# Side-chain chemistry of a minibinder against a mycobacterial RraB domain

A surface that mixes exposed hydrophobic side chains with charges and backbone polar groups poses a double problem: a binder must cover the former while compensating the latter for the water it displaces. The regulator of ribonuclease activity B (RraB) domain-containing protein from Mycobacteriales presented such a site, spread over helix, strands and loops.

Target sequence: MVTRLWRRVFGRGGPPPLDPARTDLVVVASSFDDAEACSAALARADAFVADHPVLLRHHLRIPAARLAEVGAIAAQDGYEPAETDARAGEDGLVPLILRRVQTLDALHCAQERSRMAGLAQRHDGFADGWDAMQPA

The starting minibinder had 93 residues and addressed the site with two helices.

Starting sequence: MTEEEREARLRRLRRLLRELQTWLMLQYEVAEDLKARIADQKRRVAEETDGEDRAKAKRKLRLLQAQYKKLQIQIQTLKVLIAEIKREIAALQ

This is the structural model for those sequences.
């Protein structure tokens, strides 16, 4: 008498996608120091869980007149603006947070920091830093 | 690590190295453009006679100089990352 073989369920891919609207997200890694390598920032991030997605956020300051163009360019790479009440400071620059869900390592973190710095610079602004959020 | 895993990691690292080296070259081009823009803005500050217009020109000059300083720092951190990738490739070959 032959017993039925169990059908093996294929393993799922990596962890489930991260919902950016979750209320239990906390900053687990960050750097607002241009001289700090992203590898160093991730190495000191005790709460960072590698191989799990993060909500990566870039903190920019952009002239109000350039916000729409910056947002449209960033959207081509899957970034979306975070909701904010911030207003232009005396320098005429408005805080803008651009965020995207991704897995993060030192190489991709450095690439995205550089891309955001270039985007801000080309629009007369600054990229002040980045952070990465994961569930607590 | 299996030979297949090592080969796959080498392919990823080499691809990323090429992408980052291209990005570094673009950053050097941006740096040269910023240097030219700073030189132009210095001339505009020197030529402007109206007090308010000269103050606006000086604010623009400070913006450009701040962008150049940040770019130079970013170029250095990118060079450090590229060196790290090259070392990992060498260790895996």
């Amino acid at each position: 008498m032959v017993t039925r073989l169990w059908r093996r369920v294929f393993g799922r891919g990596g962890p489930p996608p991260l919902d950016p609207a979750r209320t239990d997200l906390v900053v687990v890694a960050s750097s607002f120091d241009d001289a700090e390598a992203c590898s160093a920032a991730l190495a000191r991030a005790d709460a960072f869980v590698a191989d799990h997605p993060v909500l990566l956020r870039h903190h920019l300051r952009i002239p109000a007149a350039r916000l729409a163009e910056v947002g449209a360019i960033a959207a081509q790479d899957g970034y979306e603006p975070a909701e904010t009440d911030a207003r232009a400071g005396e320098d005429g620059l408005v805080p803008l947070i651009l965020r995207r869900v991704q897995t993060l390592d030192a190489l991709h973190c450095a690439q995205e920091r550089s891309r955001m710095a270039g985007l801000a610079q080309r629009h007369d602004g600054f990229a002040d830093g980045w952070d990465a959020m994961q569930p607590a | 690590m299996t030979e297949e895993e090592r080969e796959a990691r080498l392919r990823r690292l080499r691809r990323l190295l090429r992408e980052l080296q291209t990005w570094l070259m673009l950053q050097y081009e941006v740096a040269e453009d910023l240097k030219a823009r700073i030189a132009d803005q210095k001339r505009r500050v020197a030529e402007e006679t109206d007090g308010e217009d000269r103050a606006k020109a000086k604010r623009k000059l400070r913006l450009l100089q701040a962008q150049y300083k940040k770019l130079q720092i970013q170029i250095q951190t990118l060079k450090v990352l590229i060196a790290e990738i090259k070392r990992e490739i060498a260790a895996l070959q």

All structures and outcomes were computed rather than measured, with effects on binding assessed from the interfaces of modelled complexes. Each step was compared with the current lead, the highest-ranked design up to that point. Substitutions always refer to the binder.

## L71->N and T77->N

Together, L71->N and T77->N ranked higher than the start, and the variant became the current lead. On helix 2, T77 had rested against target A35 and hydrogen-bonded to target R113, whereas N77 bonded to the backbone of target D34. L71 had only grazed target Q121, and N71 made no lasting contact. A short amide may have suited the loop backbone, but neither substitution was tested alone.

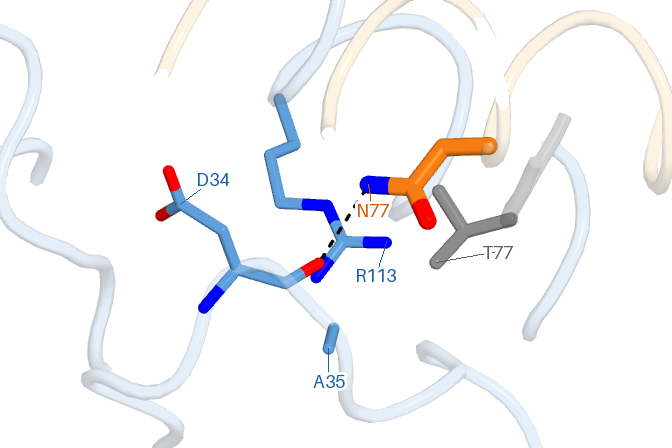
T77->N beside target D34, A35 and R113, with the old side chain gray, the new one orange and target residues blue. The close-ups each come from a single predicted structure, whose polar contacts are dashed; only those that persist from model to model count as bonds in the text.

## L63->N and L81->W

Predicted binding was far weaker with L63->N and L81->W, and neither was kept. In the current lead, these helix 2 leucines covered hydrophobic surface, L63 at target F126 and L81 at target L107 and A110. The variant could not be placed reliably. Asparagine may have been too polar for the aromatic ring, or tryptophan too bulky for its space.

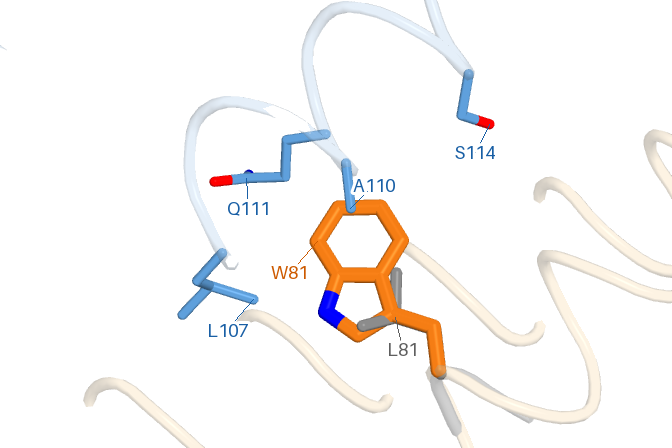
L81->W, with the variant laid onto the earlier pose, near target L107, A110, Q111 and S114.

## A66->I and I85->A

The pair A66->I and I85->A ranked lower and was dropped. I66 still met target F126, as alanine had, but A85, farther along helix 2, lost isoleucine's contact with target L107. Uncovering that leucine was a plausible cost, although crowding at position 66 could not be excluded.

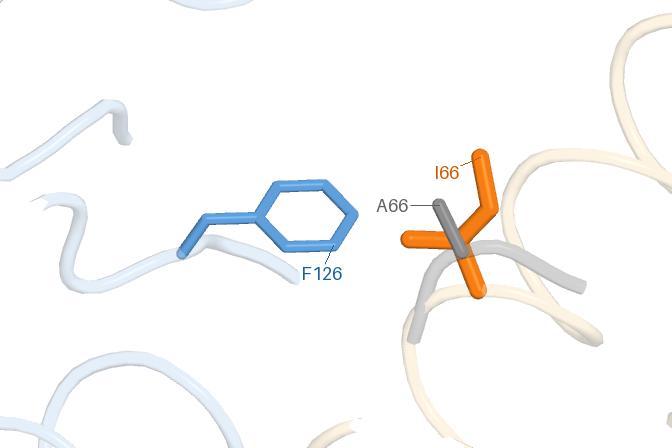
A66->I beside target F126.

## Q67->R and N77->E

With Q67->R and N77->E, the design was predicted to bind far worse, so the current lead stood. Binder Q67 had lain against target F126 and bonded to the backbone of target D124, while N77 engaged the backbone of target D34. No dependable pose emerged for the variant. Longer, charged side chains were perhaps poor replacements for neutral amides so close to the target's main chain.

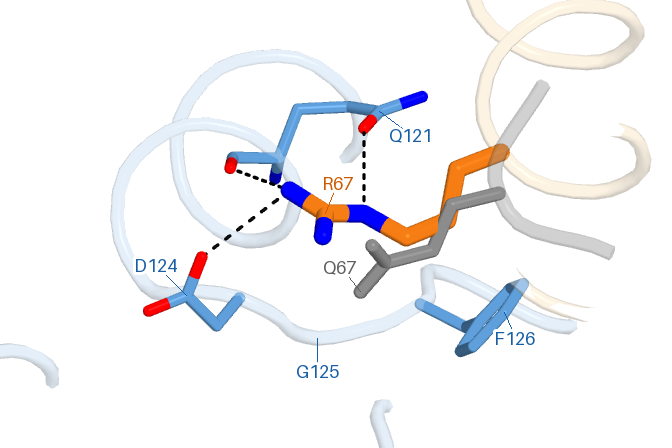
Q67->R near target Q121, D124, G125 and F126.

## I73->K and N77->Q

Combining I73->K with N77->Q ranked far lower, and both were discarded. Binder I73 had covered target D34 and A35, one helical turn from the backbone bond made by N77. The variant's placement was uncertain. Lysine may have spoiled a close nonpolar fit, or glutamine's extra methylene may have carried the amide past its partner.

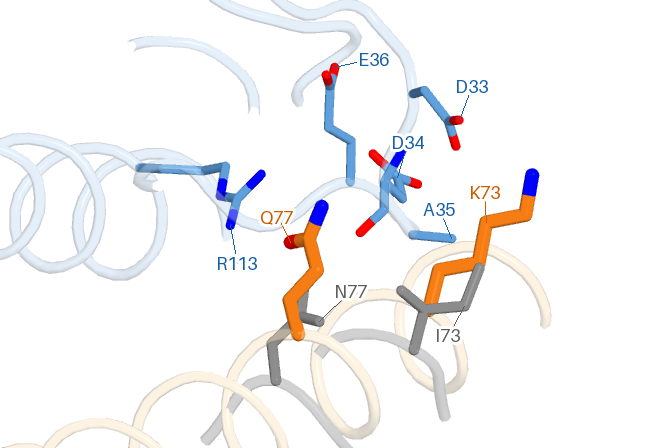
N77->Q and I73->K near target D33, D34, A35, E36 and R113.

## L16->K and K70->Q

L16->K and K70->Q weakened predicted binding and were not retained. On helix 1, L16 had touched target L107 and Q111; K16 kept the former contact and formed a salt bridge with target D105. On helix 2, Q70 stayed against target F126 and bonded to the backbone of target A127, but a hydrogen bond replaced lysine's salt bridge with target D34. The new ion pair apparently did not make up for the combined losses.

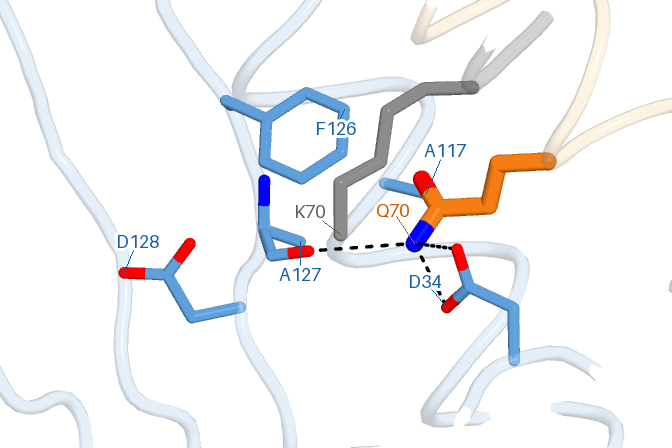
K70->Q among target D34, A117, F126, A127 and D128.

## R12->E and L16->M

The variant carrying R12->E and L16->M ranked far higher and became the current lead. Binder R12 had lacked a stable partner, whereas E12 hydrogen-bonded to target H108. M16 met target L107 and Q111, as leucine had. Along helix 1, W23, L26 and Q27 gained contacts with target Q111, R122 and Q121, respectively. Flexible methionine may have let the helix settle better, and removing arginine may have eased repulsion from an arginine-rich target helix. This step did not separate the two effects.

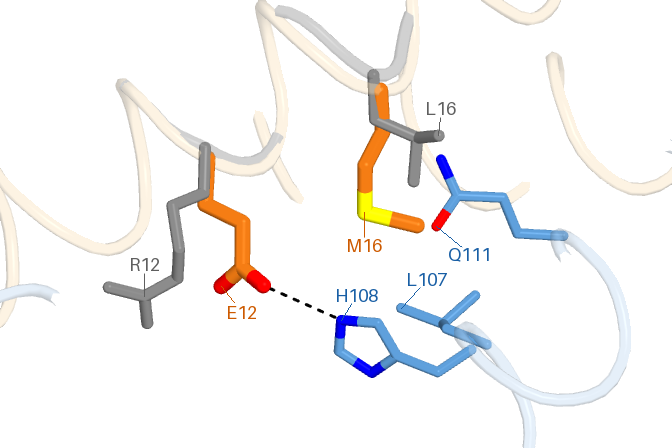
L16->M and R12->E, with the old binder laid onto the new pose, near target L107, H108 and Q111.

## M16->L and L63->M

Predicted binding became far weaker with M16->L and L63->M, which were set aside. L16 touched the same target residues as methionine, but the bonds from binder E12 to target H108 and from binder Q27 to target Q121 disappeared. M63 lay against target L93, where leucine had met target F126. Either a less favorable seating of helix 1 or the lost ring contact could have been responsible.

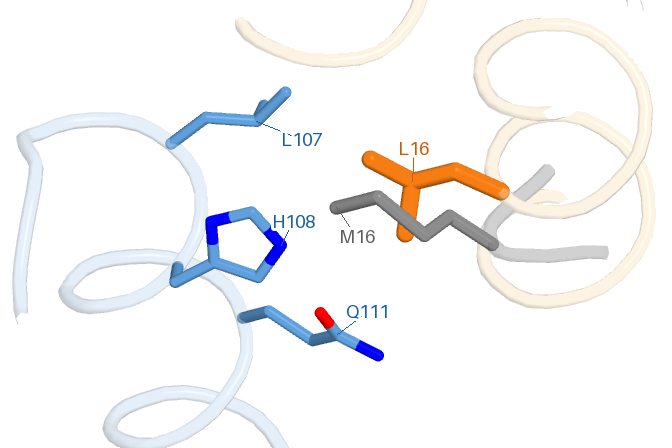
M16->L beside target L107, H108 and Q111.

## N77->E

On its own, N77->E ranked far lower, so asparagine stayed. Its hydrogen bond to the backbone of target D34 could not be compared with any new contact, because the variant had no reliable pose. Glutamate is longer, cannot donate a side-chain hydrogen bond when charged, and would approach the acidic target residues D34 and E36. This substitution alone could have accounted for the earlier result with Q67->R.

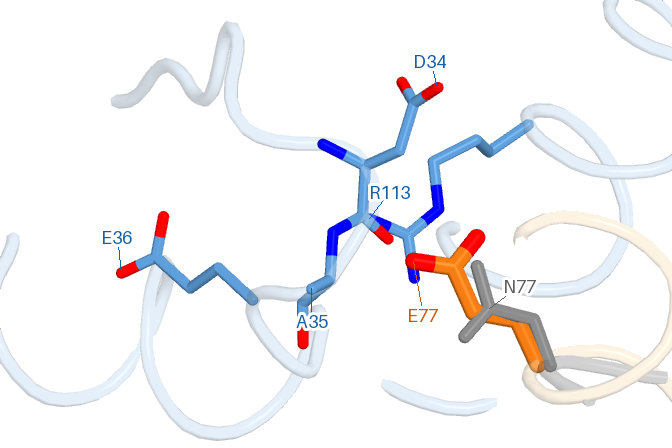
N77->E, with the variant laid onto the earlier pose, near target D34, A35, E36 and R113.

## W23->D

W23->D left predicted binding about the same and was not adopted. The helix 1 tryptophan had spread across target Q111, S114 and R115, while aspartate only brushed target R122. Elsewhere, binder E19 gained a salt bridge with target R115, and binder Q74 gained interactions with target S114 and Q121. These may have offset the loss of the large ring.

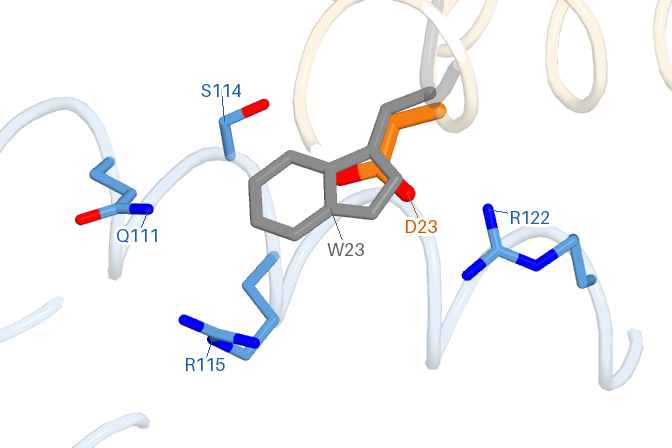
W23->D near target Q111, S114, R115 and R122.

## A66->G

The A66->G variant was predicted to bind worse, and alanine was kept. Its methyl group had rested on target F126, which glycine scarcely reached, and binder contacts with target Q121 and R122 were also lost. Glycine probably cost both a small hydrophobic contact and some rigidity in helix 2.

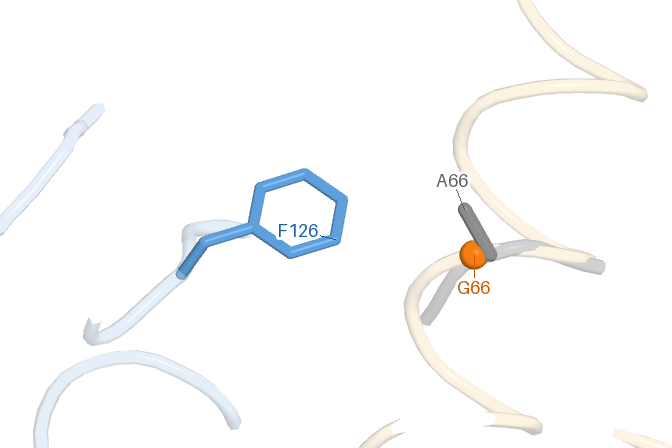
A66->G beside target F126.

## Q74->S

Q74->S strengthened predicted binding and was carried into the current lead. On helix 2, glutamine had bonded to the backbone of target S114 and leaned on that residue and target A117. Serine instead hydrogen-bonded to target Q121. Binder N71 now did likewise, and binder K70 reached the backbone of target A127. The smaller polar side chain seemed to allow a better fit for its neighbors.

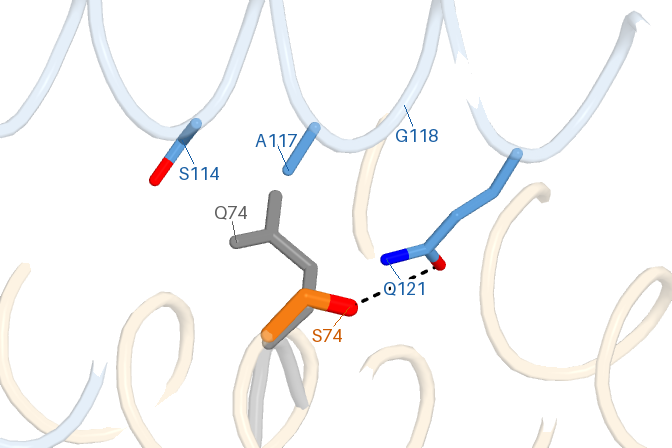
Q74->S among target S114, A117, G118 and Q121.

## I85->L

With I85->L the ranking was essentially unchanged, and isoleucine remained. Both isomers contacted target L107, although the variant lost the bond from binder K70 to the backbone of target A127. Read alongside the earlier pair containing I85->A, this suggested that hydrophobic reach mattered more here than branching.

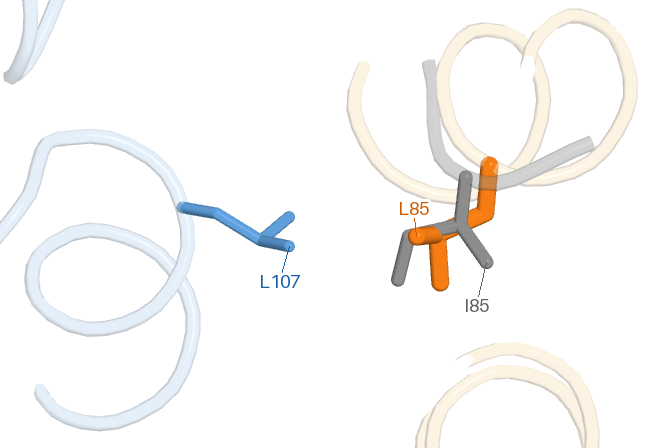
I85->L beside target L107.

## L13->W and L63->Y

Introducing L13->W and L63->Y lowered the ranking, leaving the current lead in place. On helix 1, L13 had hardly reached target L107, whereas tryptophan covered both it and target H108; however, binder M16 lost its own contact with that leucine. Y63 retained only a glancing contact with target F126. The larger rings may have displaced useful packing, though their separate effects were unresolved.

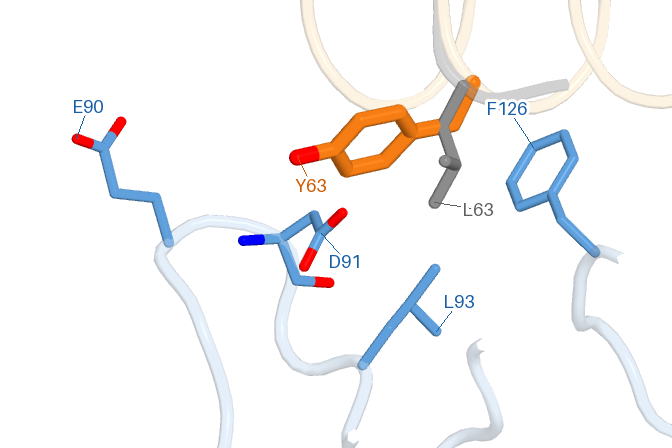
L63->Y near target E90, D91, L93 and F126.

## E12->H and E19->Q

A design with E12->H and E19->Q was predicted to bind far worse and was not carried forward. Binder E12 had bonded to target H108, while E19 had a hydrogen bond to target Q111 and a salt bridge with target R115. The pose shifted: H12 met target V9 and E80, and Q19 met target P81 and the backbone of target T84. Removing both carboxylates may have released helix 1 from the basic surface that positioned it.

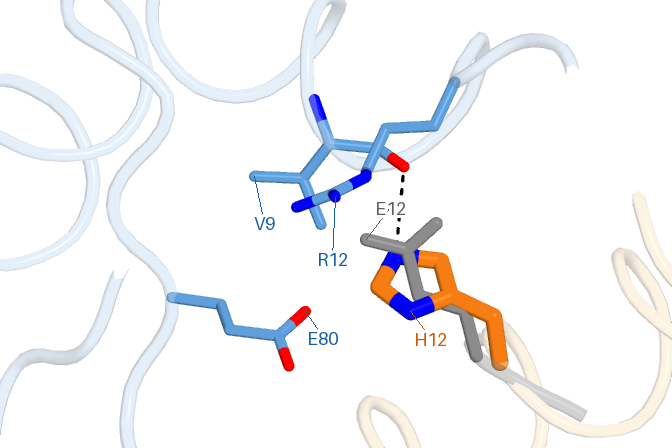
E12->H, with the old binder laid onto the new pose, near target residues V9, R12 and E80.

## E88->K

The charge reversal E88->K ranked about level with the current lead and was not kept. Near the end of helix 2, glutamate had only skimmed target L107, and lysine found no consistent partner, as might be expected at the rim of an interface. Bonds from binder K70 and S74 to the target were lost without an evident penalty, which the contacts did not explain.

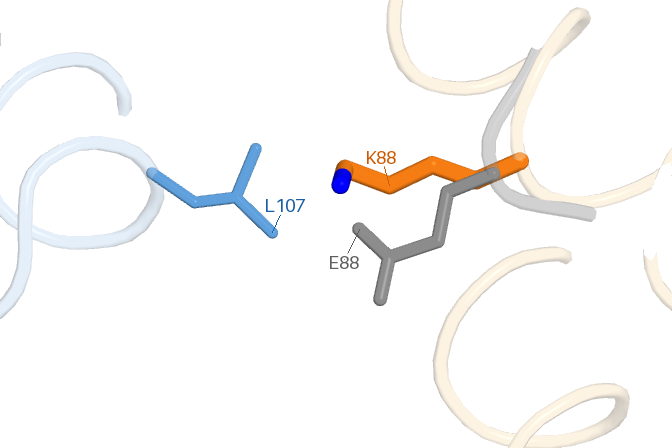
E88->K beside target L107.

## E12->S

Predicted binding was little changed by E12->S, and glutamate was retained. Serine lost the hydrogen bond to target H108 and formed no stable replacement, so that bond appeared dispensable. By inference, the earlier large gain owed more to M16 or to removing arginine, and the shifted pose owed more to losing E19 or introducing histidine.

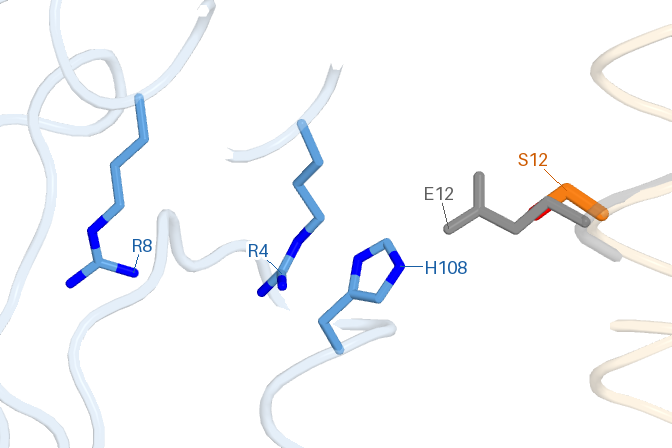
E12->S near target R4, R8 and H108.

## The design carrying R12->E, L16->M, L71->N, Q74->S and T77->N

The best design overall was the one obtained with Q74->S. It ranked far higher than the start, and its interface was predicted with confidence.

Final sequence: MTEEEREARLRELRRMLRELQTWLMLQYEVAEDLKARIADQKRRVAEETDGEDRAKAKRKLRLLQAQYKKNQISIQNLKVLIAEIKREIAALQ

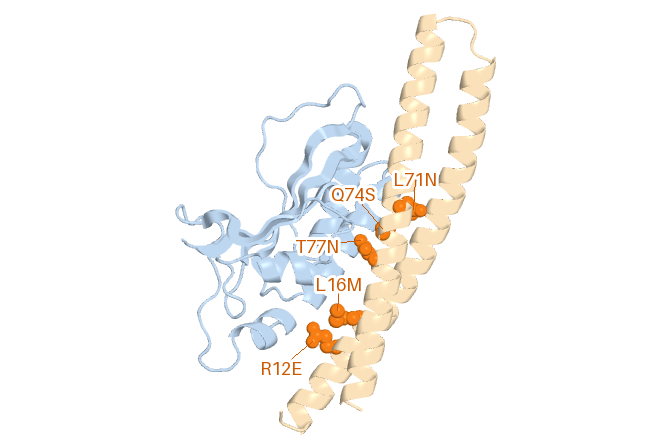
The whole final complex, with the target pale blue, the binder pale orange and side chains that differ from the start as orange spheres.

The predictions favored aliphatic cover for two hydrophobic patches. Target F126 was met by binder L63 and A66, supported by Q67 and K70. Target L107 was met by binder M16 and by isoleucine or leucine at 85, with binder L81 nearby on target A110 and Q111. Glycine at 66 ranked lower, as did every variant that replaced L63, although those always carried a second substitution.

Between the patches, the predictions favored short polar side chains: serine at 74, which shared target Q121 with binder Q27 and N71, and asparagine at 77 against the backbone of target D34. Complementary charges completed the modelled interface, with binder E19, R37 and K70 facing target R115, D124 and D34, respectively, though none was tested in isolation. Positions 12, 23 and 88 tolerated serine, aspartate and lysine, respectively.

The clearest thing to avoid was glutamate at 77, beside the target's acidic loop. Paired substitutions argued more tentatively against glutamine there, lysine at 16 or 73, bulky aromatics in place of the interface leucines, alanine at 85, and neutralizing binder E19 or K70.